# Reading a Nanobody Interface: Mutations against a DUF1801 Protein

The target is a DUF1801 domain-containing protein from Flavobacteriales, and the binder is a nanobody of 119 residues.

Target sequence: MHILHELILKIMPDAQLWFLDGKNNEGKIISNPNIGYGLLNLHYTGGKTKAFYQIGMSANTGGISLYIMGIKDKAYLAQTFARQLGKANVSGYCIHFKSLKDLNMTVLEEIIRFGSGPK

Starting nanobody, the first template: QVQLVESGGGLVQAGGSLRLSCAASGSISGILAMGWYRQAPGKQRELVAAITSDGIISYADSVKGRFTISRDNAKNTVYLQMNSLKPGDTAVYYCNLMKIEGYNLADYWGQGTQVTVSS

Predicted structure:
């Protein structure tokens, strides 16, 4: 968690930070708490948009999830990086892994640089 | 909660076609993307195709030109038309829905449908 946070800040030194506790307006837990980095305008159903982070990360006893929100091509992470990344589950927006020791850190850094680029 | 109902899998000879369907119901606000992943025995789950809420379509290189994803927004349903099927396409195919919940992400997965392509 700490090492990953420092890596993201190295790549995105001026990024807006988000500290999210995962609770809704009623105080009910609806998602995992996470840290967000940067800012983009996220498009979702109904033609709606929302200010959101470019990169997000969350940790629990099951591992670490890294969210790369600015990716338009949902095949890109899997096709470009998954075979080289190490022991991780890769989806269109998300990389889930148990430990940084399981990953190729050069590839992980490349993913973060890609995710921090233009929206 | 989101429920994903998959249909359309089965056994088909090489060169044949299948059409998969996945209907989403329940708490379906905030959808970012829907898509299809597949997992063959002994392999990692891989992205096959995805479509975002704003209509951006992505394919794995291995299926480009053979598979077509489409969406019926009124029914919250995605389809995967699979043409020119090869034995290497044999896998369990999973529907995926990614949505926002507050400032966090939620992934939902179907139970999977078996596609078997005989030589």
């Amino acid at each position: 968690m700490h090492i990953l946070h420092e890596l993201i800040l190295k790549i995105m030194p001026d990024a807006q930070l988000w500290f999210l506790d995962g609770k809704n307006n009623e105080g009910k837990i609806i998602s995992n708490p996470n840290i967000g980095y940067g800012l983009l305008n996220l498009h979702y159903t109904g033609g709606k948009t929302k200010a959101f982070y470019q990169i997000g990360m969350s940790a629990n006893t099951g591992g670490i999830s890294l969210y790369i929100m600015g990716i338009k091509d949902k095949a890109y992470l899997a096709q470009t990086f998954a075979r080289q990344l190490g022991k991780a589950n890769v989806s269109g927006y998300c990389i889930h892994f148990k430990s940084l020791k399981d990953l190729n850190m050069t590839v992980l850094e490349e993913i973060i640089r890609f995710g921090s680029g233009p929206k | 909660q989101v429920q994903l109902v998959e249909s359309g899998g089965g056994l088909v000879q090489a060169g044949g076609s299948l059409r998969l369907s996945c209907a989403a119901s329940g708490s379906i606000s905030g959808i970012l993307a829907m898509g299809w992943y597949r997992q063959a025995p002994g392999k990692q789950r891989e992205l096959v195709a995805a479509i975002t809420s704003d209509g951006i379509i992505s394919y794995a290189d291995s299926v480009k030109g053979r598979f077509t994803i489409s969406r019926d927004n009124a029914k919250n349903t995605v389809y995967l038309q699979m043409n020119s099927l090869k034995p290497g396409d044999t896998a369990v195919y999973y529907c995926n829905l990614m949505k926002i919940e507050g400032y966090n992400l939620a992934d939902y997965w179907g139970q999977g449908t078996q596609v078997t392509v005989s030589s």

Residues are numbered sequentially along each chain as shown. Every structure and every binding effect described here is computed, not measured in a laboratory.

The site on the target combines β-strands (Trp18, Leu20, Leu42 to Thr45, Lys50 to Phe52, Tyr67) with loops around Ile30 and Lys72 to Lys74. In the starting model, the binder's CDR1 runs along the target's Thr45, its CDR2 lies between the target's His43 and Lys74, and its CDR3 reaches the Trp18 and Phe52 surface. Each variant below is compared with the current template.

## 1. Positions 31 and 33

This variant has valine in place of Ile31 and valine in place of Ala33, both in the binder's CDR1. Ile31 packs against the target's Thr45 and hydrogen-bonds to it through its backbone; Ala33 only grazes the target's Tyr93.

The variant is thought to leave this binder just as able to bind the target, so the template stands. Val31 keeps every Thr45 contact, and Val33 now packs on Tyr93. Both swaps exchange one small greasy side chain for another, which probably explains the small effect.

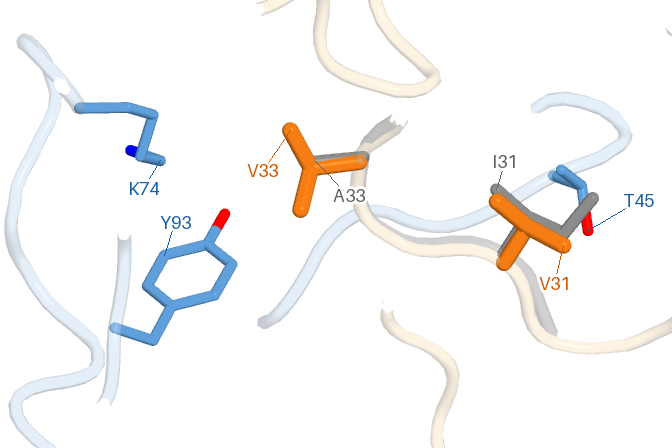
Valine in place of Ile31 and Ala33, with the target's Thr45, Lys74 and Tyr93; old side chains are gray, new ones orange and target residues blue. Throughout, dashed lines are the polar contacts of just the one model drawn; the text goes by what most predictions agree on, which may be fewer bonds.

## 2. Positions 53 and 98

Here glutamine stands in place of Ser53 (CDR2) and glutamate in place of Met98 (CDR3). Ser53 hydrogen-bonds to the backbone of the target's His43 and packs on Tyr44 and Thr45. Met98 packs on the target's Tyr93.

What this pair is predicted to do to binding is leave it as is, and the template is kept. Gln53 bonds to the backbone of Tyr44 instead, while Glu98 forms a salt bridge with the target's Lys74. Contacts lost at the binder's Ser58 and Tyr59 may offset that gain.

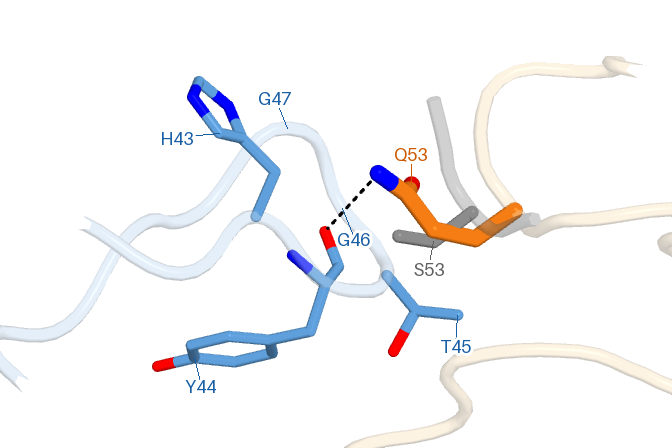
Glutamine in place of Ser53, beside the target's His43 to Gly47.

## 3. Positions 33 and 103

This variant carries phenylalanine in place of Ala33 and histidine in place of Tyr103. Ala33 makes only slight contact with the target's Tyr93. Tyr103, in CDR3, packs on the target's Trp18, Leu20, Lys50 and Phe52, and its backbone hydrogen-bonds to Tyr53.

In this model, the pair appears to leave the binder no better or worse at binding the target, and the template does not change. Phe33 packs on Lys74 and Tyr93, whereas His103 keeps only light contact with its old neighbors. One change may compensate for the other, but the pair cannot show this.

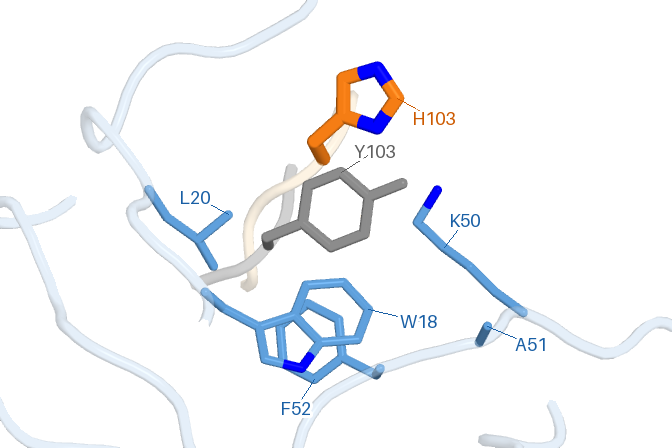
Histidine in place of Tyr103, with the target's Trp18, Leu20, Lys50, Ala51 and Phe52.

## 4. Position 58, tyrosine

The single mutation is tyrosine in place of Ser58, in CDR2. The serine hydrogen-bonds to the target's Asp73 and to the backbone of Lys74, and packs on Asp73, Lys74 and Ala75.

The Tyr58 variant is thought to leave this binder less able to bind the target, and it is not carried forward. Tyr58 still packs on the same three residues and bonds to the backbones of Lys72 and Lys74, but the hydrogen bond to Asp73 is gone. That loss is a likely reason.

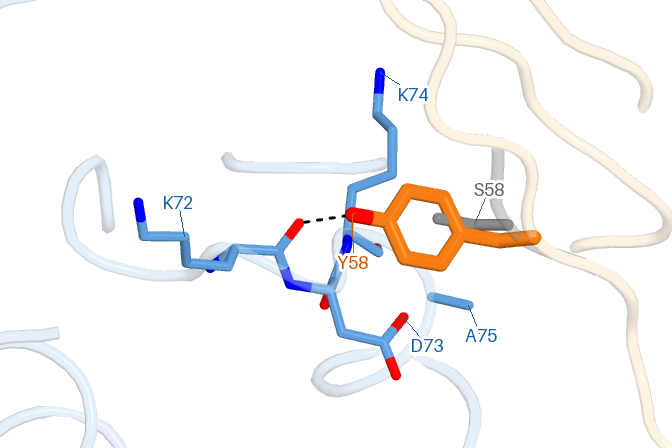
Tyrosine in place of Ser58, with the target's Lys72 to Ala75.

## 5. Position 58, asparagine

Now asparagine stands in place of Ser58, whose contacts in the template are still those with the target's Asp73, Lys74 and Ala75.

What asparagine is predicted to do to binding is weaken it, so the template keeps its serine. Asn58 bonds to the backbone of Lys74 and packs on Asp73, but its hydrogen bond to Asp73 and its packing on Lys74 and Ala75 disappear. As with tyrosine, the missing Asp73 bond probably matters.

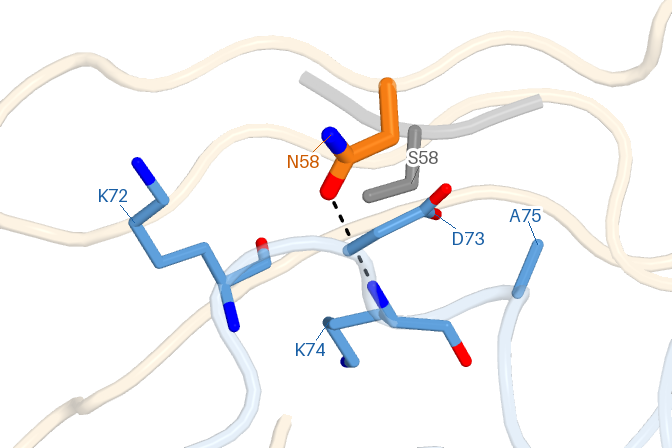
Asparagine in place of Ser58, with the target's Lys72 to Ala75.

## 6. Positions 32 and 100

This variant has tyrosine in place of Leu32 (CDR1) and proline in place of Ile100 (CDR3). Leu32 packs on the target's Leu42, Tyr44 and Tyr93; Ile100 packs on Tyr44 and Phe52.

In this model, the pair appears to leave the binder far worse at binding the target, and the template stays put. The variant cannot be placed reliably on the target, so there are no new contacts to read. Proline's rigidity may disturb the CDR3 loop, though the two mutations are not separated.

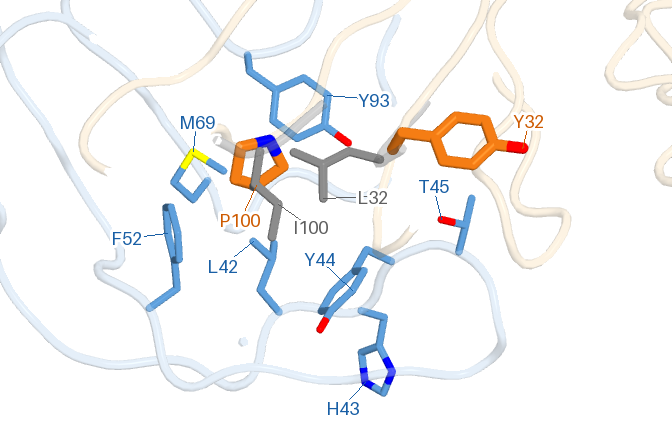
Tyrosine in place of Leu32 and proline in place of Ile100, laid onto the earlier design's pose near the target's Leu42 to Thr45, Phe52, Met69 and Tyr93.

## 7. Positions 58 and 103

Tyrosine in place of Ser58 returns, joined by isoleucine in place of Tyr103. Ser58 holds the target's Asp73 and Lys74; Tyr103 packs across Trp18, Leu20, Lys50 and Phe52.

The double variant is thought to leave this binder much less able to bind the target, and it is set aside. Again the model finds no dependable placement. Tyr58 alone already looks unfavorable, and isoleucine also removes an aromatic ring from an aromatic patch, which may add to the damage.

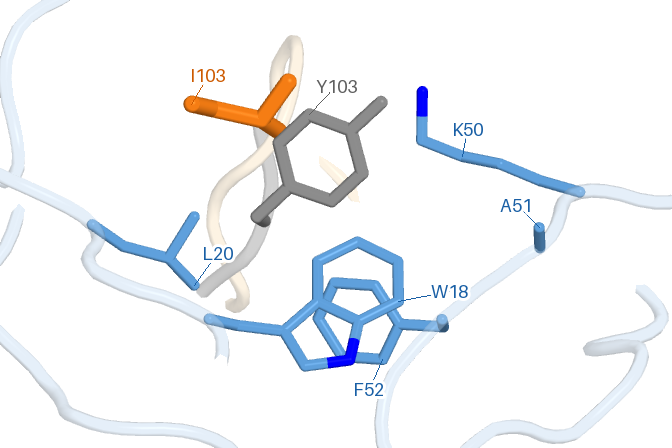
Isoleucine in place of Tyr103, with the target's Trp18, Leu20, Lys50, Ala51 and Phe52.

## 8. Position 103, leucine

Leucine in place of Tyr103 tests this CDR3 position alone. The tyrosine's partners are the target's Trp18, Leu20, Lys50 and Phe52, plus a backbone hydrogen bond to Tyr53.

What leucine is predicted to do to binding is weaken it, and the template retains Tyr103. Leu103 packs only on Leu20 and Lys50, losing Trp18, Phe52 and the Tyr53 bond. A greasy side chain without a ring seems a poor substitute here.

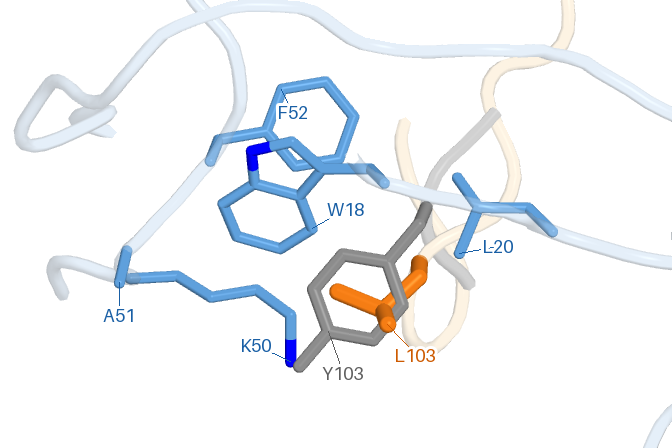
Leucine in place of Tyr103, with the target's Trp18, Leu20, Lys50, Ala51 and Phe52.

## 9. Position 98, isoleucine

The mutation is isoleucine in place of Met98, the CDR3 residue that packs on the target's Tyr93.

In this model, Ile98 appears to leave the binder no better or worse at binding the target, so the template is unchanged. Ile98 packs on Gly92 as well as Tyr93, while several CDR2 contacts with Lys74 drop out. One greasy side chain replaces another of similar size, consistent with little change.

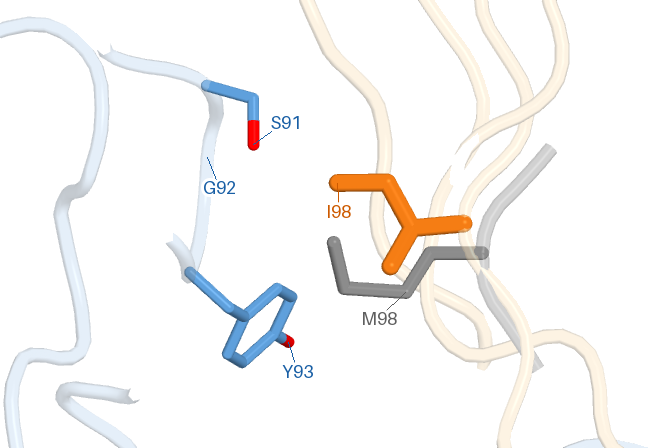
Isoleucine in place of Met98, with the target's Ser91, Gly92 and Tyr93.

## 10. Position 33, methionine

Methionine takes the place of Ala33, the small CDR1 residue that lightly touches the target's Tyr93.

The Met33 variant is thought to leave this binder just as able to bind the target; the template still has alanine. Met33 packs on Lys74 and Tyr93, but the binder's Ala50 loses its Lys74 contact and Tyr59 its bond to Gln79. Added greasy bulk seems to bring no net benefit.

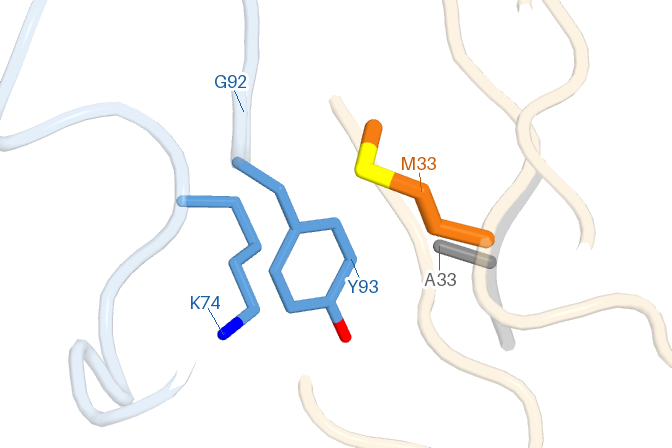
Methionine in place of Ala33, with the target's Lys74, Gly92 and Tyr93.

## 11. Position 56

Aspartate now stands in place of Ile56, a CDR2 residue that packs on the target's Lys72.

What aspartate is predicted to do to binding is leave it as is, and the template goes on with isoleucine. Asp56 still packs on Lys72, yet no salt bridge appears in the model. Opposite charges nearby are apparently not enough to help.

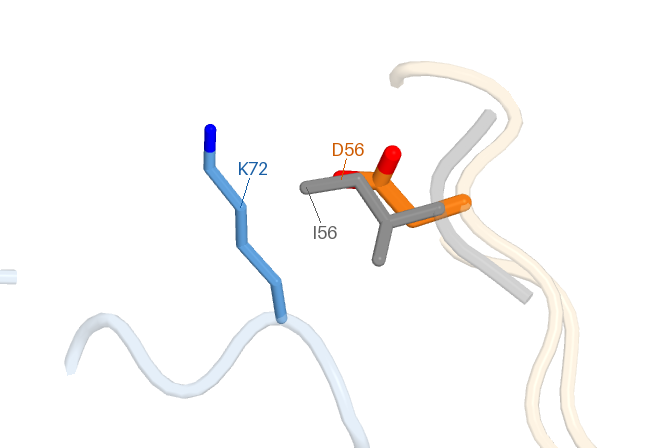
Aspartate in place of Ile56, with the target's Lys72.

## 12. Positions 31 and 50

This variant combines leucine in place of Ile31 with tryptophan in place of Ala50. Ile31 packs on and backbone-bonds to the target's Thr45; Ala50, in CDR2, packs on Lys74.

In this model, the pair appears to leave the binder worse at binding the target, and neither change is kept. Leu31 retains the packing but only part of the bonding to Thr45, and Trp50 still packs on Lys74. The large tryptophan may crowd its surroundings, but the pair leaves the cause open.

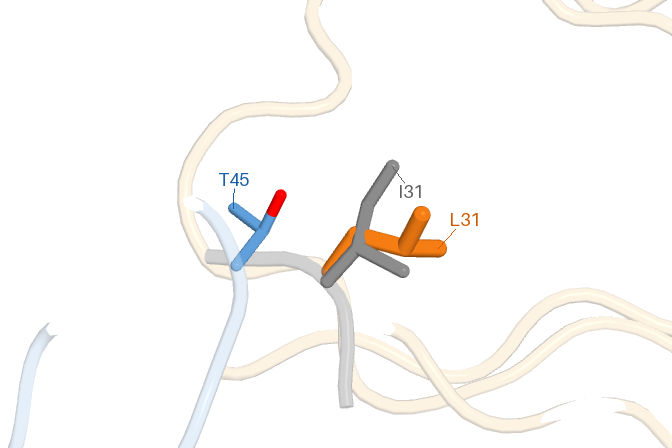
Leucine in place of Ile31, with the target's Thr45.

## 13. Position 30

Arginine is placed in place of Gly30, in CDR1, whose backbone hydrogen-bonds to the target's Thr45.

The Arg30 variant is thought to leave this binder just as able to bind the target, and the template remains as before. The backbone bond survives and Arg30 adds packing on Tyr44, while the binder's Leu32 loses Tyr93. Gain and loss may simply cancel.

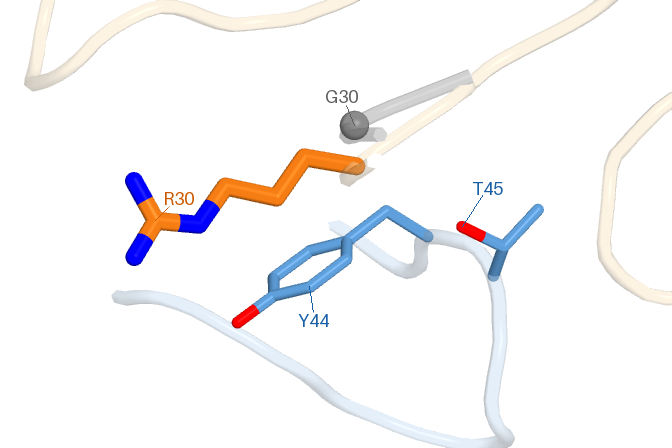
Arginine in place of Gly30, with the target's Tyr44 and Thr45.

## 14. Positions 98 and 102

Phenylalanine in place of Met98 comes with asparagine in place of Gly102, both in CDR3. Met98 packs on the target's Tyr93; Gly102 makes a backbone hydrogen bond to Lys50.

What this pair is predicted to do to binding is strengthen it, and both mutations enter the template. Phe98 packs on Met69 and Tyr93, while Asn102 has only slight contact with Lys50. The aromatic ring's broader greasy surface may help, but the pair does not isolate it.

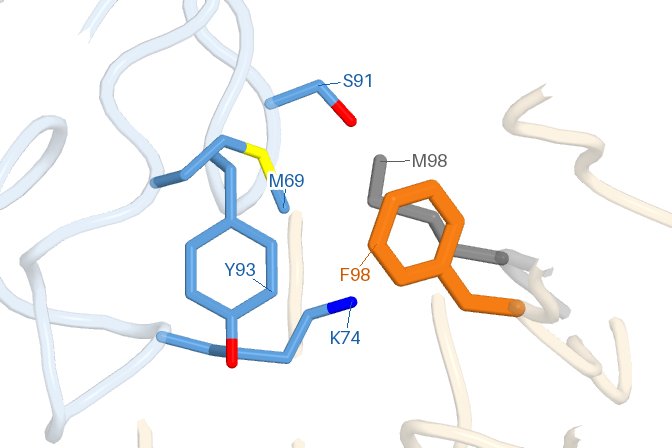
Phenylalanine in place of Met98, with the target's Met69, Lys74, Ser91 and Tyr93.

## 15. Positions 58 and 100

On the new template, tryptophan stands in place of Ser58 and leucine in place of Ile100. Ser58 bonds to the target's Asp73 and the Lys74 backbone; Ile100 packs on Phe52.

In this model, the pair appears to leave the binder far worse at binding the target, so the template is retained. No trustworthy placement emerges. Tryptophan is much larger than serine and cannot replace its hydroxyl, a plausible cause, though leucine's share is unknown.

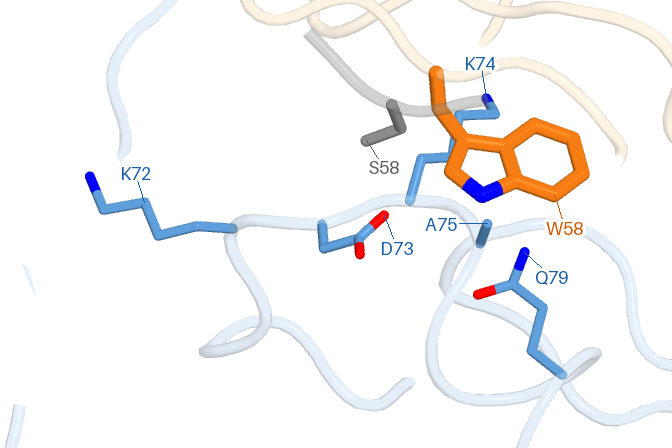
Tryptophan in place of Ser58, with the target's Lys72 to Ala75 and Gln79.

## 16. Positions 33 and 106

Aspartate in place of Ala33 is paired with leucine in place of Ala106, at the end of CDR3. Ala33 slightly touches the target's Lys74, and Ala106 has no lasting contact.

The double variant is thought to leave this binder better able to bind the target, and it becomes the template. Asp33 forms a salt bridge with Lys74 and a hydrogen bond to Tyr93; Leu106 packs on Ile30 and Ser31. Charge pairing and new greasy contact may both contribute, in unknown proportions.

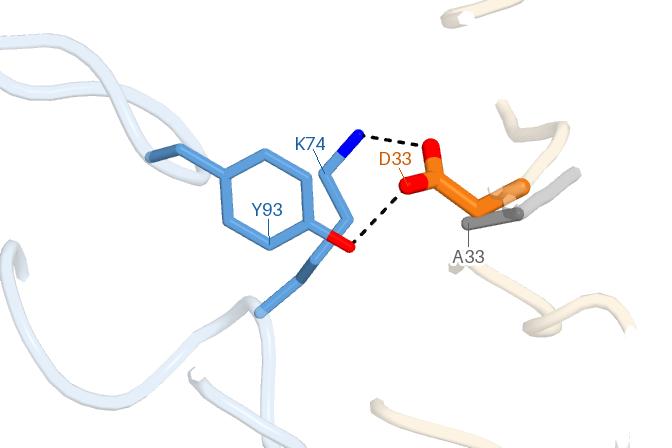
Aspartate in place of Ala33, with the target's Lys74 and Tyr93.

## 17. Positions 53 and 105

Glutamine in place of Ser53 is combined with glutamate in place of Leu105. Ser53 bonds to the backbone of the target's His43; Leu105, in CDR3, packs on Phe52, Tyr67 and Met69.

What this pair is predicted to do to binding is weaken it, and the template is untouched. Gln53 packs on His43, Tyr44 and Thr45 but loses the backbone bond. Glu105 gains a hydrogen bond to Tyr53, yet placing a charge in a largely greasy pocket is probably costly.

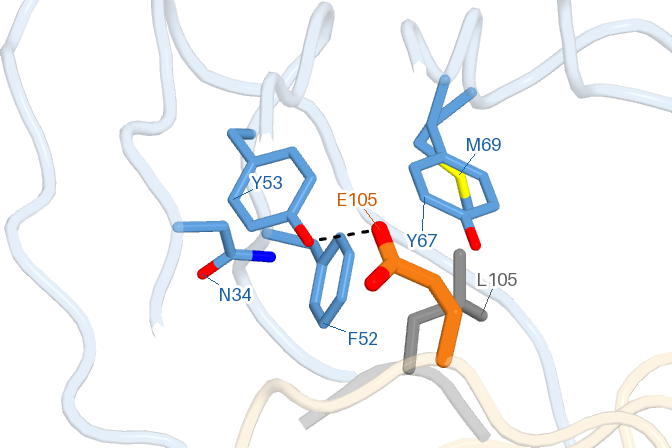
Glutamate in place of Leu105, with the target's Asn34, Phe52, Tyr53, Tyr67 and Met69.

## 18. Position 53, phenylalanine

Phenylalanine alone stands in place of Ser53, which bonds to the backbone of the target's His43 and packs on Tyr44 and Thr45.

In this model, Phe53 appears to leave the binder better at binding the target, and it joins the template. The hydrogen bond is lost, but Phe53 packs on His43, Tyr44 and Thr45. Its broad aromatic surface probably outweighs the lost bond.

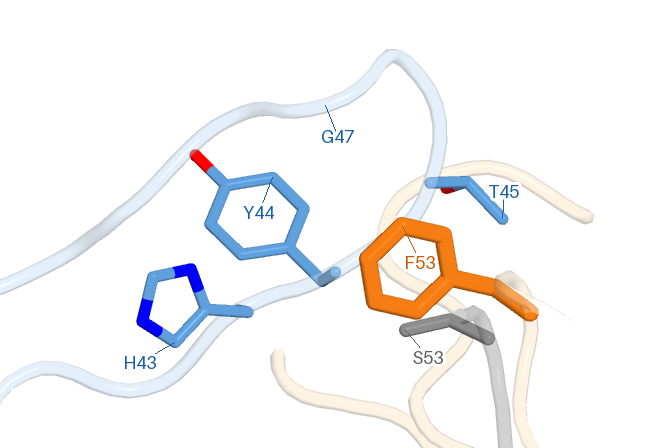
Phenylalanine in place of Ser53, with the target's His43, Tyr44, Thr45 and Gly47.

## The final design

The best design carries Asp33, Phe53, Phe98, Asn102 and Leu106, and is predicted to bind far better than the starting nanobody. Whether it binds in reality is unknown.

Final nanobody sequence: QVQLVESGGGLVQAGGSLRLSCAASGSISGILDMGWYRQAPGKQRELVAAITFDGIISYADSVKGRFTISRDNAKNTVYLQMNSLKPGDTAVYYCNLFKIENYNLLDYWGQGTQVTVSS

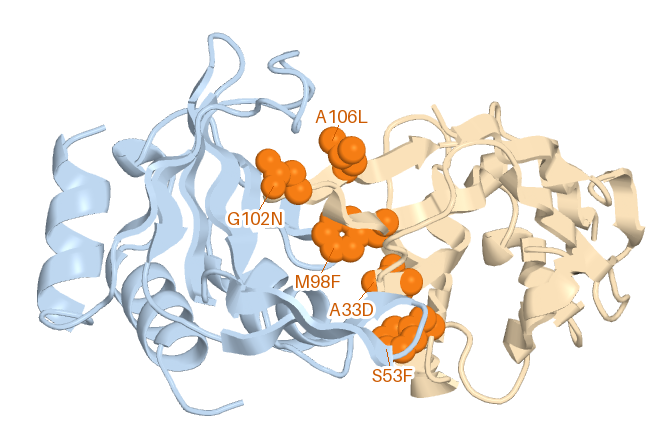
The whole final complex, with the target pale blue, the binder pale orange and the side chains that differ from the start shown as orange spheres.

## What this target wants from a binder

The predictions favor a broad aromatic at binder position 53, over the target's His43 to Thr45; this is the clearest gain, since phenylalanine was changed alone. Position 58 favors serine, small and able to bond to Asp73: tyrosine and asparagine each look weaker alone. Position 103 favors tyrosine against Trp18 and Phe52. Leucine alone is weaker there, while histidine's neutral result is clouded by its partner mutation.

Other lessons are less certain. An acid at position 33 suits the target's Lys74, where greasy replacements bring no gain, but its benefit is shared with Leu106, which meets Ile30. Phenylalanine at 98 looks favorable alongside Asn102. Position 31 needs its backbone bonds to Thr45 and accepts valine, at least beside Val33. Positions 30 and 56 tolerate change.

The predictions advise against bulk at position 58 and the loss of the ring at 103. They also urge caution with a charge at 105, and with changes at 32 and 100, although those warnings come only from paired mutations.